# Reworking a nanobody against a Clp protease subunit

The starting design was a 120-residue nanobody directed at the proteolytic subunit of an ATP-dependent Clp protease from Bacillaceae. All the structures and outcomes described here were predicted by a model, and none was measured.

Target sequence: MKKTLVVEYFSKIEDTLINQVILEIEKAAVNGFERVVLLIASTGGDTDAGIKGYNYLKSMIDKIQIITFNVGFVESAAISLYCGGEERYAVPTSHFLIHQARQNYSSYTVNKIKNEIKLIKENNKRSISVIKDNVVQSNRKVLEAYYAGTTLSPKEAENWGLINAQTNGIDDNYFKAIGSNYEYFSLYK

Starting nanobody: QVQLVESGGGLVQPGGSLRLSCAASGFALRFRYMSWVRQAPGEGFEWVSSIRRSGKTEDGDSAKGRFTTSRDDAKNTLYLQMSNLQPEDTGVYYCATVDFNFVEYVISSWGQGTQVTVSS

Predicted starting complex, target first:
Amino acid sequence: MKKTLVVEYFSKIEDTLINQVILEIEKAAVNGFERVVLLIASTGGDTDAGIKGYNYLKSMIDKIQIITFNVGFVESAAISLYCGGEERYAVPTSHFLIHQARQNYSSYTVNKIKNEIKLIKENNKRSISVIKDNVVQSNRKVLEAYYAGTTLSPKEAENWGLINAQTNGIDDNYFKAIGSNYEYFSLYK
Amino acid sequence: QVQLVESGGGLVQPGGSLRLSCAASGFALRFRYMSWVRQAPGEGFEWVSSIRRSGKTEDGDSAKGRFTTSRDDAKNTLYLQMSNLQPEDTGVYYCATVDFNFVEYVISSWGQGTQVTVSS
């Protein structure tokens, strides 16, 4: 059984938590781990953090195997992190939620509003690019789904090519991994 | 429904070549970890070759240098090009999907197999 780091990401997407994921994967790669399994249940959060996580995981594909699992829900910015897996799975009862970036601001000058609109547009463009690069769905359909706010079932995600396959039995197999070459690092709040 | 149908087997002389095909329906095989496995009469299954979602291939010891796995995404078809076939390569060749279940890779779907016979 391959020496495996299991990262349980059960929180909002935040820069500090993504930095900890990066640190733990770096340590695993140096310490002879052959594989990272990233279990994700997240409503999303910080777009920049999600994209940073995606880019980091992609940079590591030739150094350590990376597999991501949707174990309940993967939404918004968490989709970017999820797409960092070279193999991607989802439990049958899970979903994906694709939607546009949102920000709330309490007061603004005209120039501040203009700059924030540009940033939101750039963030949407980057998030769409990650999705587009990791599915077979047409660019038009990805854009429509993104701006409409679209929930994908595991079967729909499979048809999009977002996942390799649905997977059953994580709960049973999780207990089989206890006492194996598996080490765990959990992020939940 | 997931279905895999192998074809292209047959009788060939030692040193000959064959190209096996595996037509997939009910899923897009380009997104799956796909493998060729074989079984000689009275033997267990032997891993032959695999192709990852990325297109990267990995070969078993018996296949190295002689067999090439590829796929045609437009036809949703997996291929095994076999060259320099020897009698030891005789068996039923299967196309399979391989999924990771958190602890191990397991075959999740099989085809019916196609017979390859190498004899003079």

Residues are numbered sequentially along each chain, without an antibody numbering scheme.

The nanobody rested on the target with all three of its binding loops. In CDR3, Phe100 and Phe102 lay against a largely hydrophobic surface that included the target's Val37, Tyr89 and Tyr182, while Tyr105 hydrogen-bonded to target Gln65 and Glu87. Phe31 and Arg32 in CDR1, together with Arg53 in CDR2, gathered around the target loop carrying Gly161 and Asn164. This design served as the first lead.

## Candidate 1: Arg53→Tyr

The model's output for Arg53→Tyr was sharply impaired binding. The CDR2 arginine had hydrogen-bonded to target Asn164 and the backbone of Gly161, despite sitting near the positive Arg88. Tyrosine leaned against target Glu86 instead. It removed the like-charge pairing, but giving up arginine's long reach and hydrogen bonds probably cost more.

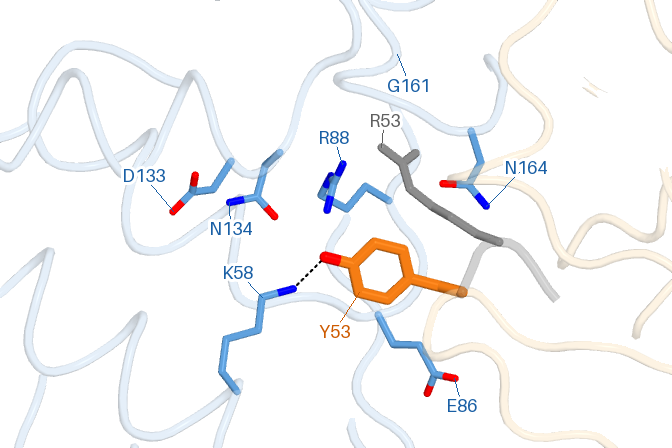
Arg53→Tyr, with the old side chain in gray, the new one in orange and target residues, including Glu86, Arg88, Gly161 and Asn164, in blue. These views use one predicted model apiece and draw its polar contacts as dashes; a bond that most other predictions lack is treated as absent in the text.

## Candidate 2: Gly26→Lys + Arg32→Leu

The call for Gly26→Lys + Arg32→Leu was that predicted binding went down. In CDR1, position 26 made no lasting contact with either residue. Arg32 had formed a salt bridge with target Glu158 and a hydrogen bond to the Asn164 backbone, whereas leucine only grazed Asn164. The binder's Phe31 and Arg53 also lost backbone hydrogen bonds, though some new packing appeared. Losing arginine is the likelier cause, but the replacements were not separated.

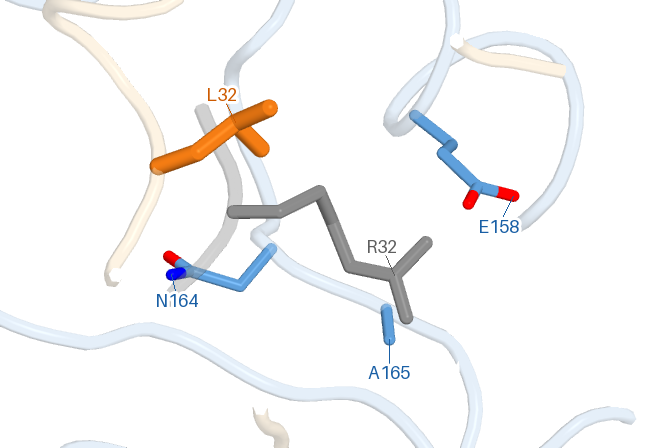
Arg32→Leu beside target Glu158, Asn164 and Ala165.

## Candidate 3: Val103→Gly

Predicted binding by the Val103→Gly variant trailed that of the current lead. This CDR3 valine had nestled against target Met1, Asn173 and Ala177, which glycine hardly reached. The neighboring Phe102 shifted, and Asn101 lost its backbone hydrogen bond to target Asn173. Valine probably both filled space and steadied the loop.

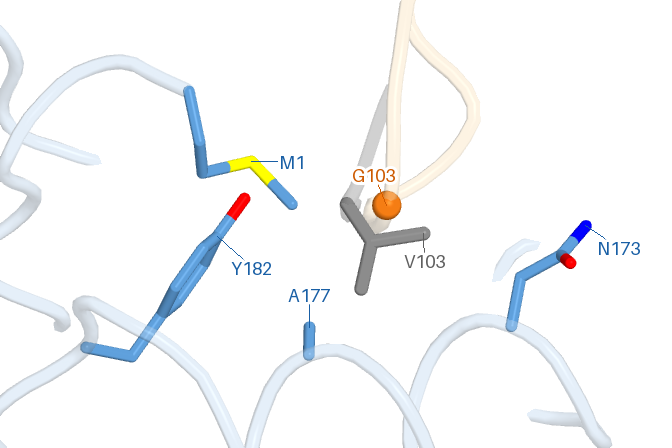
Val103→Gly with target Met1, Asn173, Ala177 and Tyr182.

## Candidate 4: Arg32→Asn

In the model, Arg32→Asn seemed to hurt badly. Asparagine is polar, but it is short and uncharged. It lost the salt bridge to target Glu158 and, like leucine, merely brushed Asn164. Both results suggest that this CDR1 position benefited from arginine's length and charge.

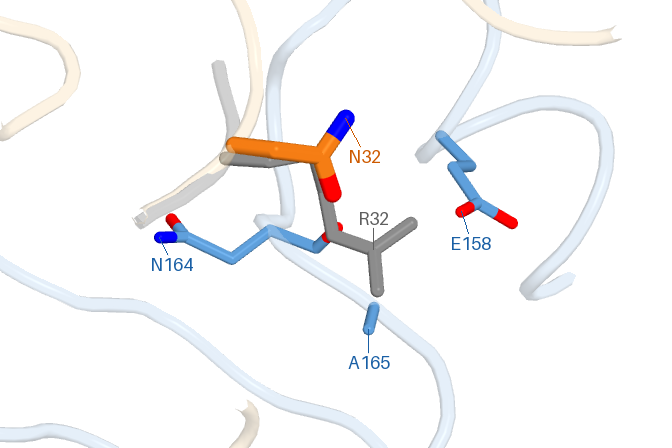
Arg32→Asn near target Glu158, Asn164 and Ala165.

## Candidate 5: Phe102→Trp

The expected effect of Phe102→Trp on affinity was detrimental. Tryptophan kept this CDR3 position's backbone hydrogen bond to target Tyr182 and added one to the Gly169 backbone. However, it moved toward Phe69 and Ile170, abandoning phenylalanine's packing against Val6, Val37, Ala177 and Tyr182. The larger ring apparently fitted this hydrophobic pocket less well.

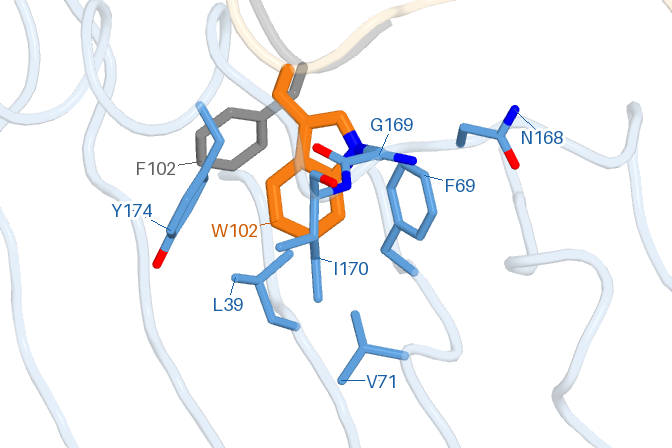
Phe102→Trp among target Leu39, Phe69, Gly169, Ile170 and Tyr174.

## Candidate 6: Asn101→Ile

Following Asn101→Ile, the nanobody was predicted to bind far more weakly. The backbone hydrogen bond from this CDR3 position to target Asn173 disappeared, and isoleucine only skimmed Thr167 and Gly169. The binder's Asp99 also came away from target Tyr89. Asparagine tolerates turn conformations that branched isoleucine resists, so the loop's shape may have suffered.

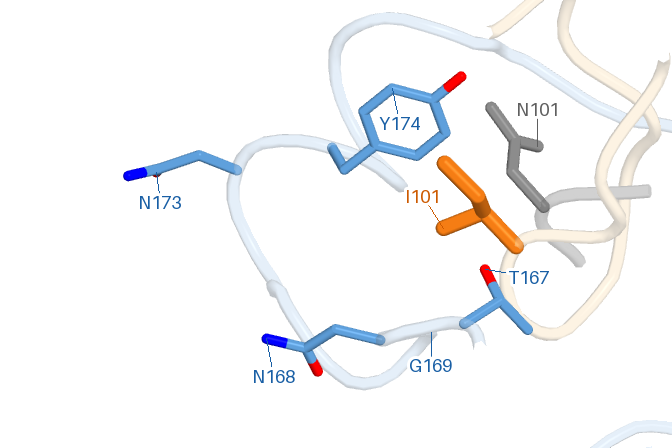
Asn101→Ile alongside target Thr167, Gly169 and Asn173.

## Candidate 7: Tyr33→Trp

For Tyr33→Trp, the model returned impaired binding. The CDR1 tyrosine had made only glancing contact with target Glu87 and Asn164, while tryptophan pressed against Glu87. That closer contact does not explain the decline.

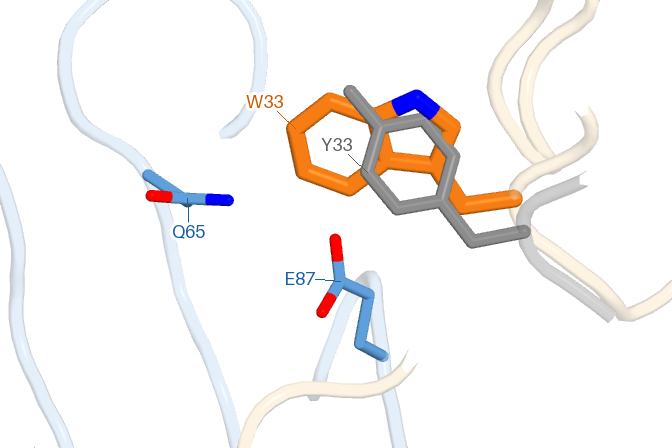
Tyr33→Trp next to target Gln65 and Glu87.

## Candidate 8: Phe100→Val

The call for Phe100→Val was a steep fall in predicted binding. This CDR3 phenylalanine had spanned target Arg35, Val37, Ile67, Phe69 and Tyr89, with its backbone hydrogen-bonded to Tyr89. With valine, the model could not place the nanobody reliably. A small aliphatic group probably could not cover so broad a patch.

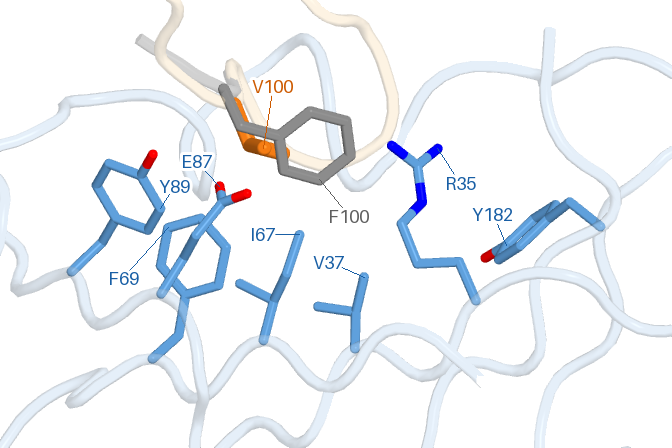
Phe100→Val with target Arg35, Val37, Ile67, Phe69 and Tyr89.

## Candidate 9: Arg52→Lys

Predicted binding by the Arg52→Lys variant resembled that of the current lead. The CDR2 arginine had sat near the like charge of target Lys2, and lysine lightly touched Gln65, Glu86 and Glu87. Either positive side chain seemed acceptable, and the lead kept its arginine.

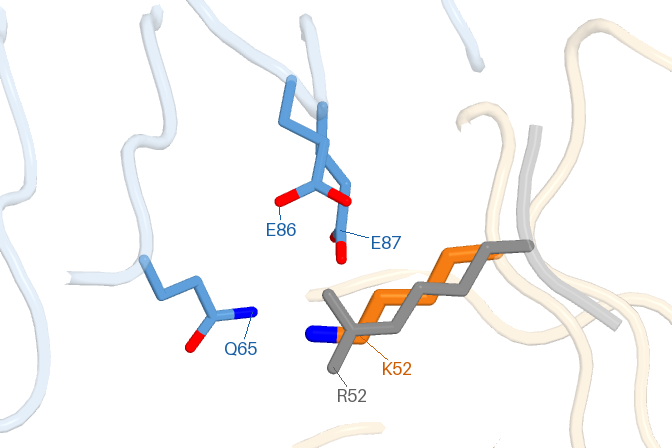
Arg52→Lys near target Gln65, Glu86 and Glu87.

## Candidate 10: Gly26→Val + Tyr33→Glu

The Gly26→Val + Tyr33→Glu change seemed to do serious harm to modelled binding. These CDR1 positions had offered little direct contact, yet the variant had no dependable docking arrangement. Glutamate may have been repelled by target Glu87, or valine may have strained a bend that glycine allowed. The pair cannot distinguish these possibilities.

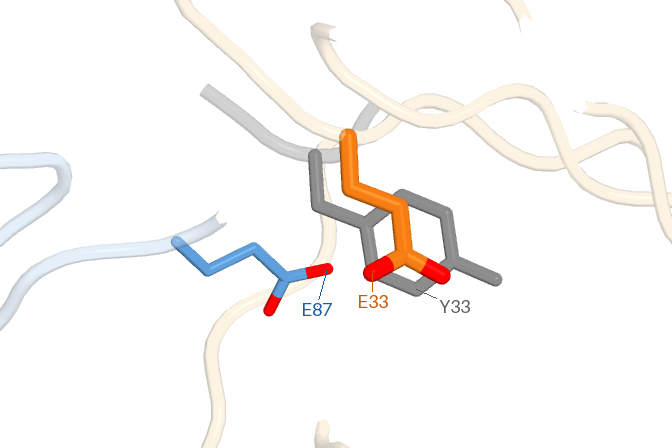
Tyr33→Glu beside target Glu87.

## Candidate 11: Asn101→Lys

The predicted effect of Asn101→Lys on affinity was strongly detrimental. Where asparagine had supported a backbone hydrogen bond to target Asn173, lysine left the whole complex uncertain. Taken with isoleucine, this suggests that CDR3 needed a compact polar residue here.

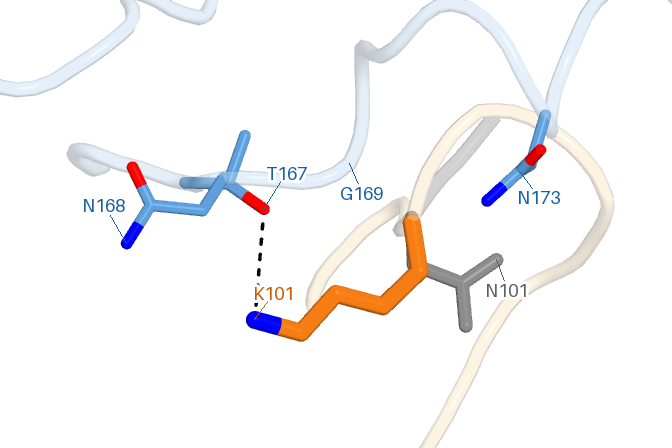
Asn101→Lys with target Thr167, Asn168, Gly169 and Asn173.

## Candidate 12: Phe100→Trp

After Phe100→Trp, the nanobody was expected to bind more weakly. Tryptophan preserved the packing against target Arg35, Ile67 and Tyr89, as well as the backbone hydrogen bond, but lost Val37 and Phe69. It fared better than valine, so an aromatic ring seemed useful, with phenylalanine the closer fit.

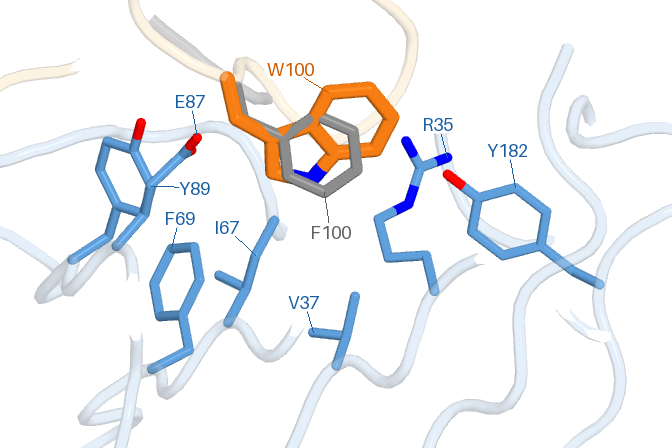
Phe100→Trp against target Arg35, Val37, Ile67, Phe69 and Tyr89.

## Candidate 13: Phe31→Ile

The model's output for Phe31→Ile was improved binding. Isoleucine retained this CDR1 position's packing on target Gly161 and its backbone hydrogen bond to Asn164. It let go of target Val136, which the binder's Ala28 took up, while Arg53 gained a hydrogen bond to the target's Asn134 backbone. The smaller hydrophobic residue may have let the loops settle closer. This variant became the current lead.

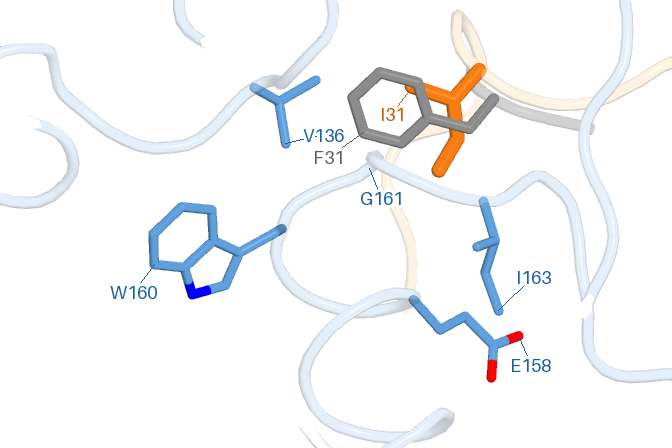
Phe31→Ile among target Val136, Glu158, Trp160, Gly161 and Ile163.

## Candidate 14: Ala28→Arg

The call for Ala28→Arg was that predicted binding stayed essentially flat. Both side chains rested on target Val136 from CDR1, and arginine's charge found no partner. Its extra length apparently added nothing useful, so alanine stayed.

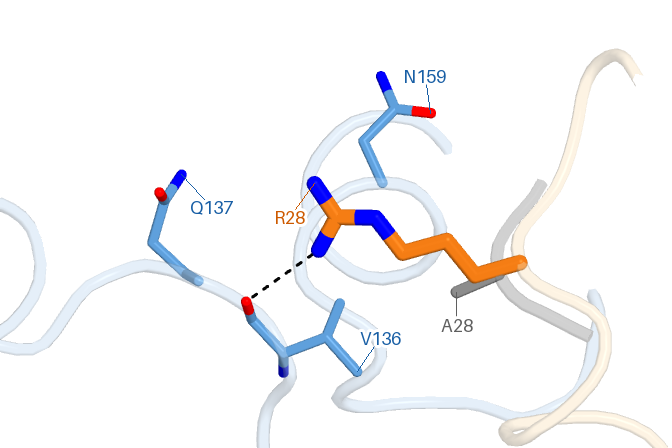
Ala28→Arg near target Val136, Gln137 and Asn159.

## Candidate 15: Asn101→Asp

Predicted binding by the Asn101→Asp variant surpassed that of the current lead. Aspartate kept the backbone hydrogen bond to target Asn173 and also engaged it through the side chain. Nearby in CDR3, Val103 gained packing on target Lys176 and Ala177, while Phe102 traded Asn173 and Tyr174 for Phe69. Unlike isoleucine or lysine, aspartate preserves asparagine's shape, and it is a stronger hydrogen-bond acceptor, which plausibly explains the gain. It joined Ile31 in the lead.

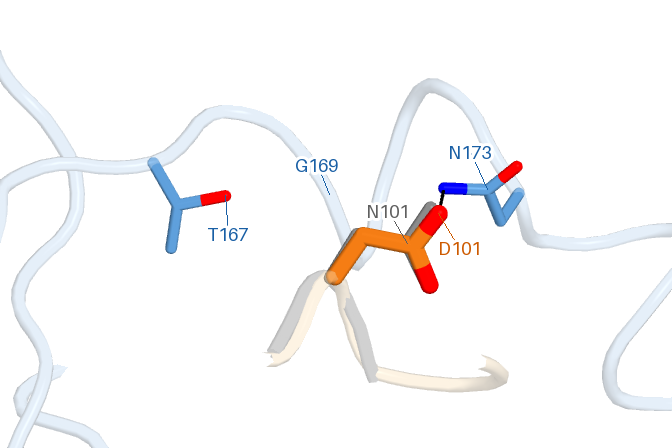
Asn101→Asp with target Thr167, Gly169 and Asn173.

## Candidate 16: Arg53→Glu

In the model, Arg53→Glu seemed to hurt severely. Reversing this CDR2 charge might have complemented target Arg88, but no trustworthy placement emerged. Glutamate cannot donate arginine's hydrogen bond to the Gly161 backbone, and it may also have been repelled by target Glu86. As with tyrosine, the result suggests that arginine's hydrogen bonding outweighed its like-charged neighbor.

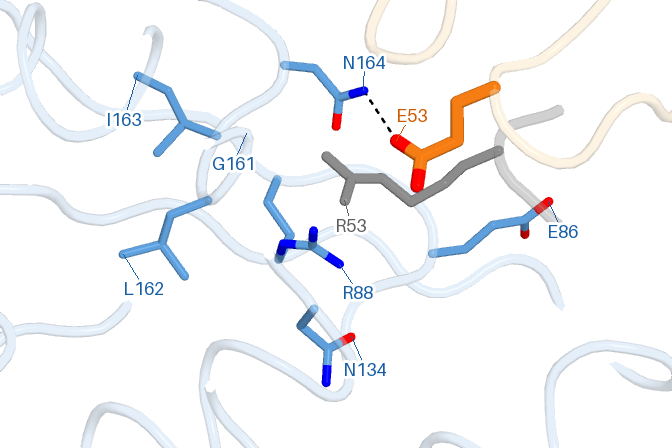
Arg53→Glu among target Glu86, Arg88, Asn134, Gly161 and Asn164.

## Candidate 17: Tyr33→Lys + Asp99→Asn

The expected effect of Tyr33→Lys + Asp99→Asn on affinity was beneficial. Lys33 in CDR1 lay against target Glu87, as tyrosine had in the current lead, and Asn99 in CDR3 kept aspartate's contact with Tyr89. The binder's Arg52 and Arg53 gained hydrogen bonds to the backbones of target Ile61 and Glu86, respectively, and Ile31 re-formed its bond to Asn164. Meanwhile, Arg32 and Arg53 released the backbones of Asn164 and Gly161.

Both replacements made the binder more positive, which may suit the acidic Glu86 and Glu87, although neither can be credited alone. Both were carried forward.

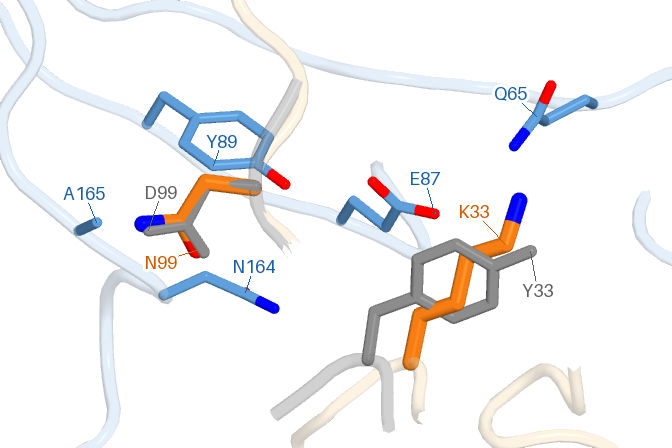
Tyr33→Lys + Asp99→Asn with target Gln65, Glu87, Tyr89, Asn164 and Ala165.

## The resulting design

The best design overall was candidate 17, carrying Phe31→Ile + Tyr33→Lys + Asp99→Asn + Asn101→Asp. Its predicted binding was far better than that of the starting nanobody, and its interface was modelled with confidence. It included salt bridges from the binder's Arg52 to target Glu86 and from the binder's Glu58 to target Lys2.

Final nanobody: QVQLVESGGGLVQPGGSLRLSCAASGFALRIRKMSWVRQAPGEGFEWVSSIRRSGKTEDGDSAKGRFTTSRDDAKNTLYLQMSNLQPEDTGVYYCATVNFDFVEYVISSWGQGTQVTVSS

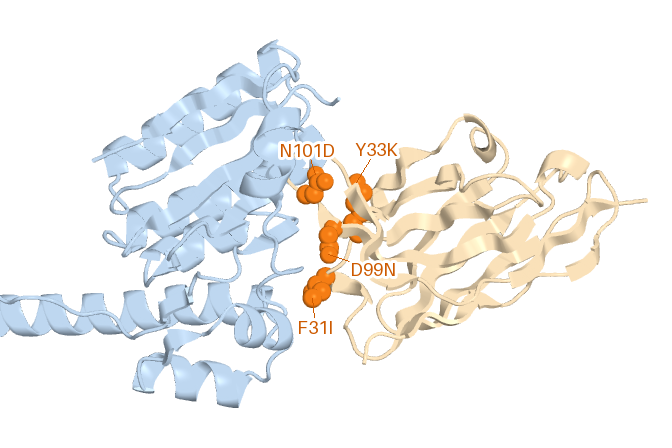
The final complex, with the target in pale blue, the binder in pale orange and side chains that differ from the start as orange spheres.

## What this target wants

The predictions favor a closely fitted CDR3: phenylalanines at binder positions 100 and 102 on the target's hydrophobic strands, valine at 103 against its helix, and a short acceptor, preferably aspartate, at 101 facing target Asn173. Tyr105 retained its polar contacts but was never varied.

Around that core, they favor isoleucine over phenylalanine at binder position 31, arginine at 53, either arginine or lysine at 52, and Lys33 paired with Asn99 near target Glu87 and Tyr89. Arg32 beat its alternatives, although it made no firm contact in the final model.

The predictions argue against tryptophan at binder positions 33, 100 or 102, shrinking 100 or 103, and isoleucine or lysine at 101. They also discourage glutamate at 53 and, less certainly, at 33, both close to the target's acidic Glu86 and Glu87.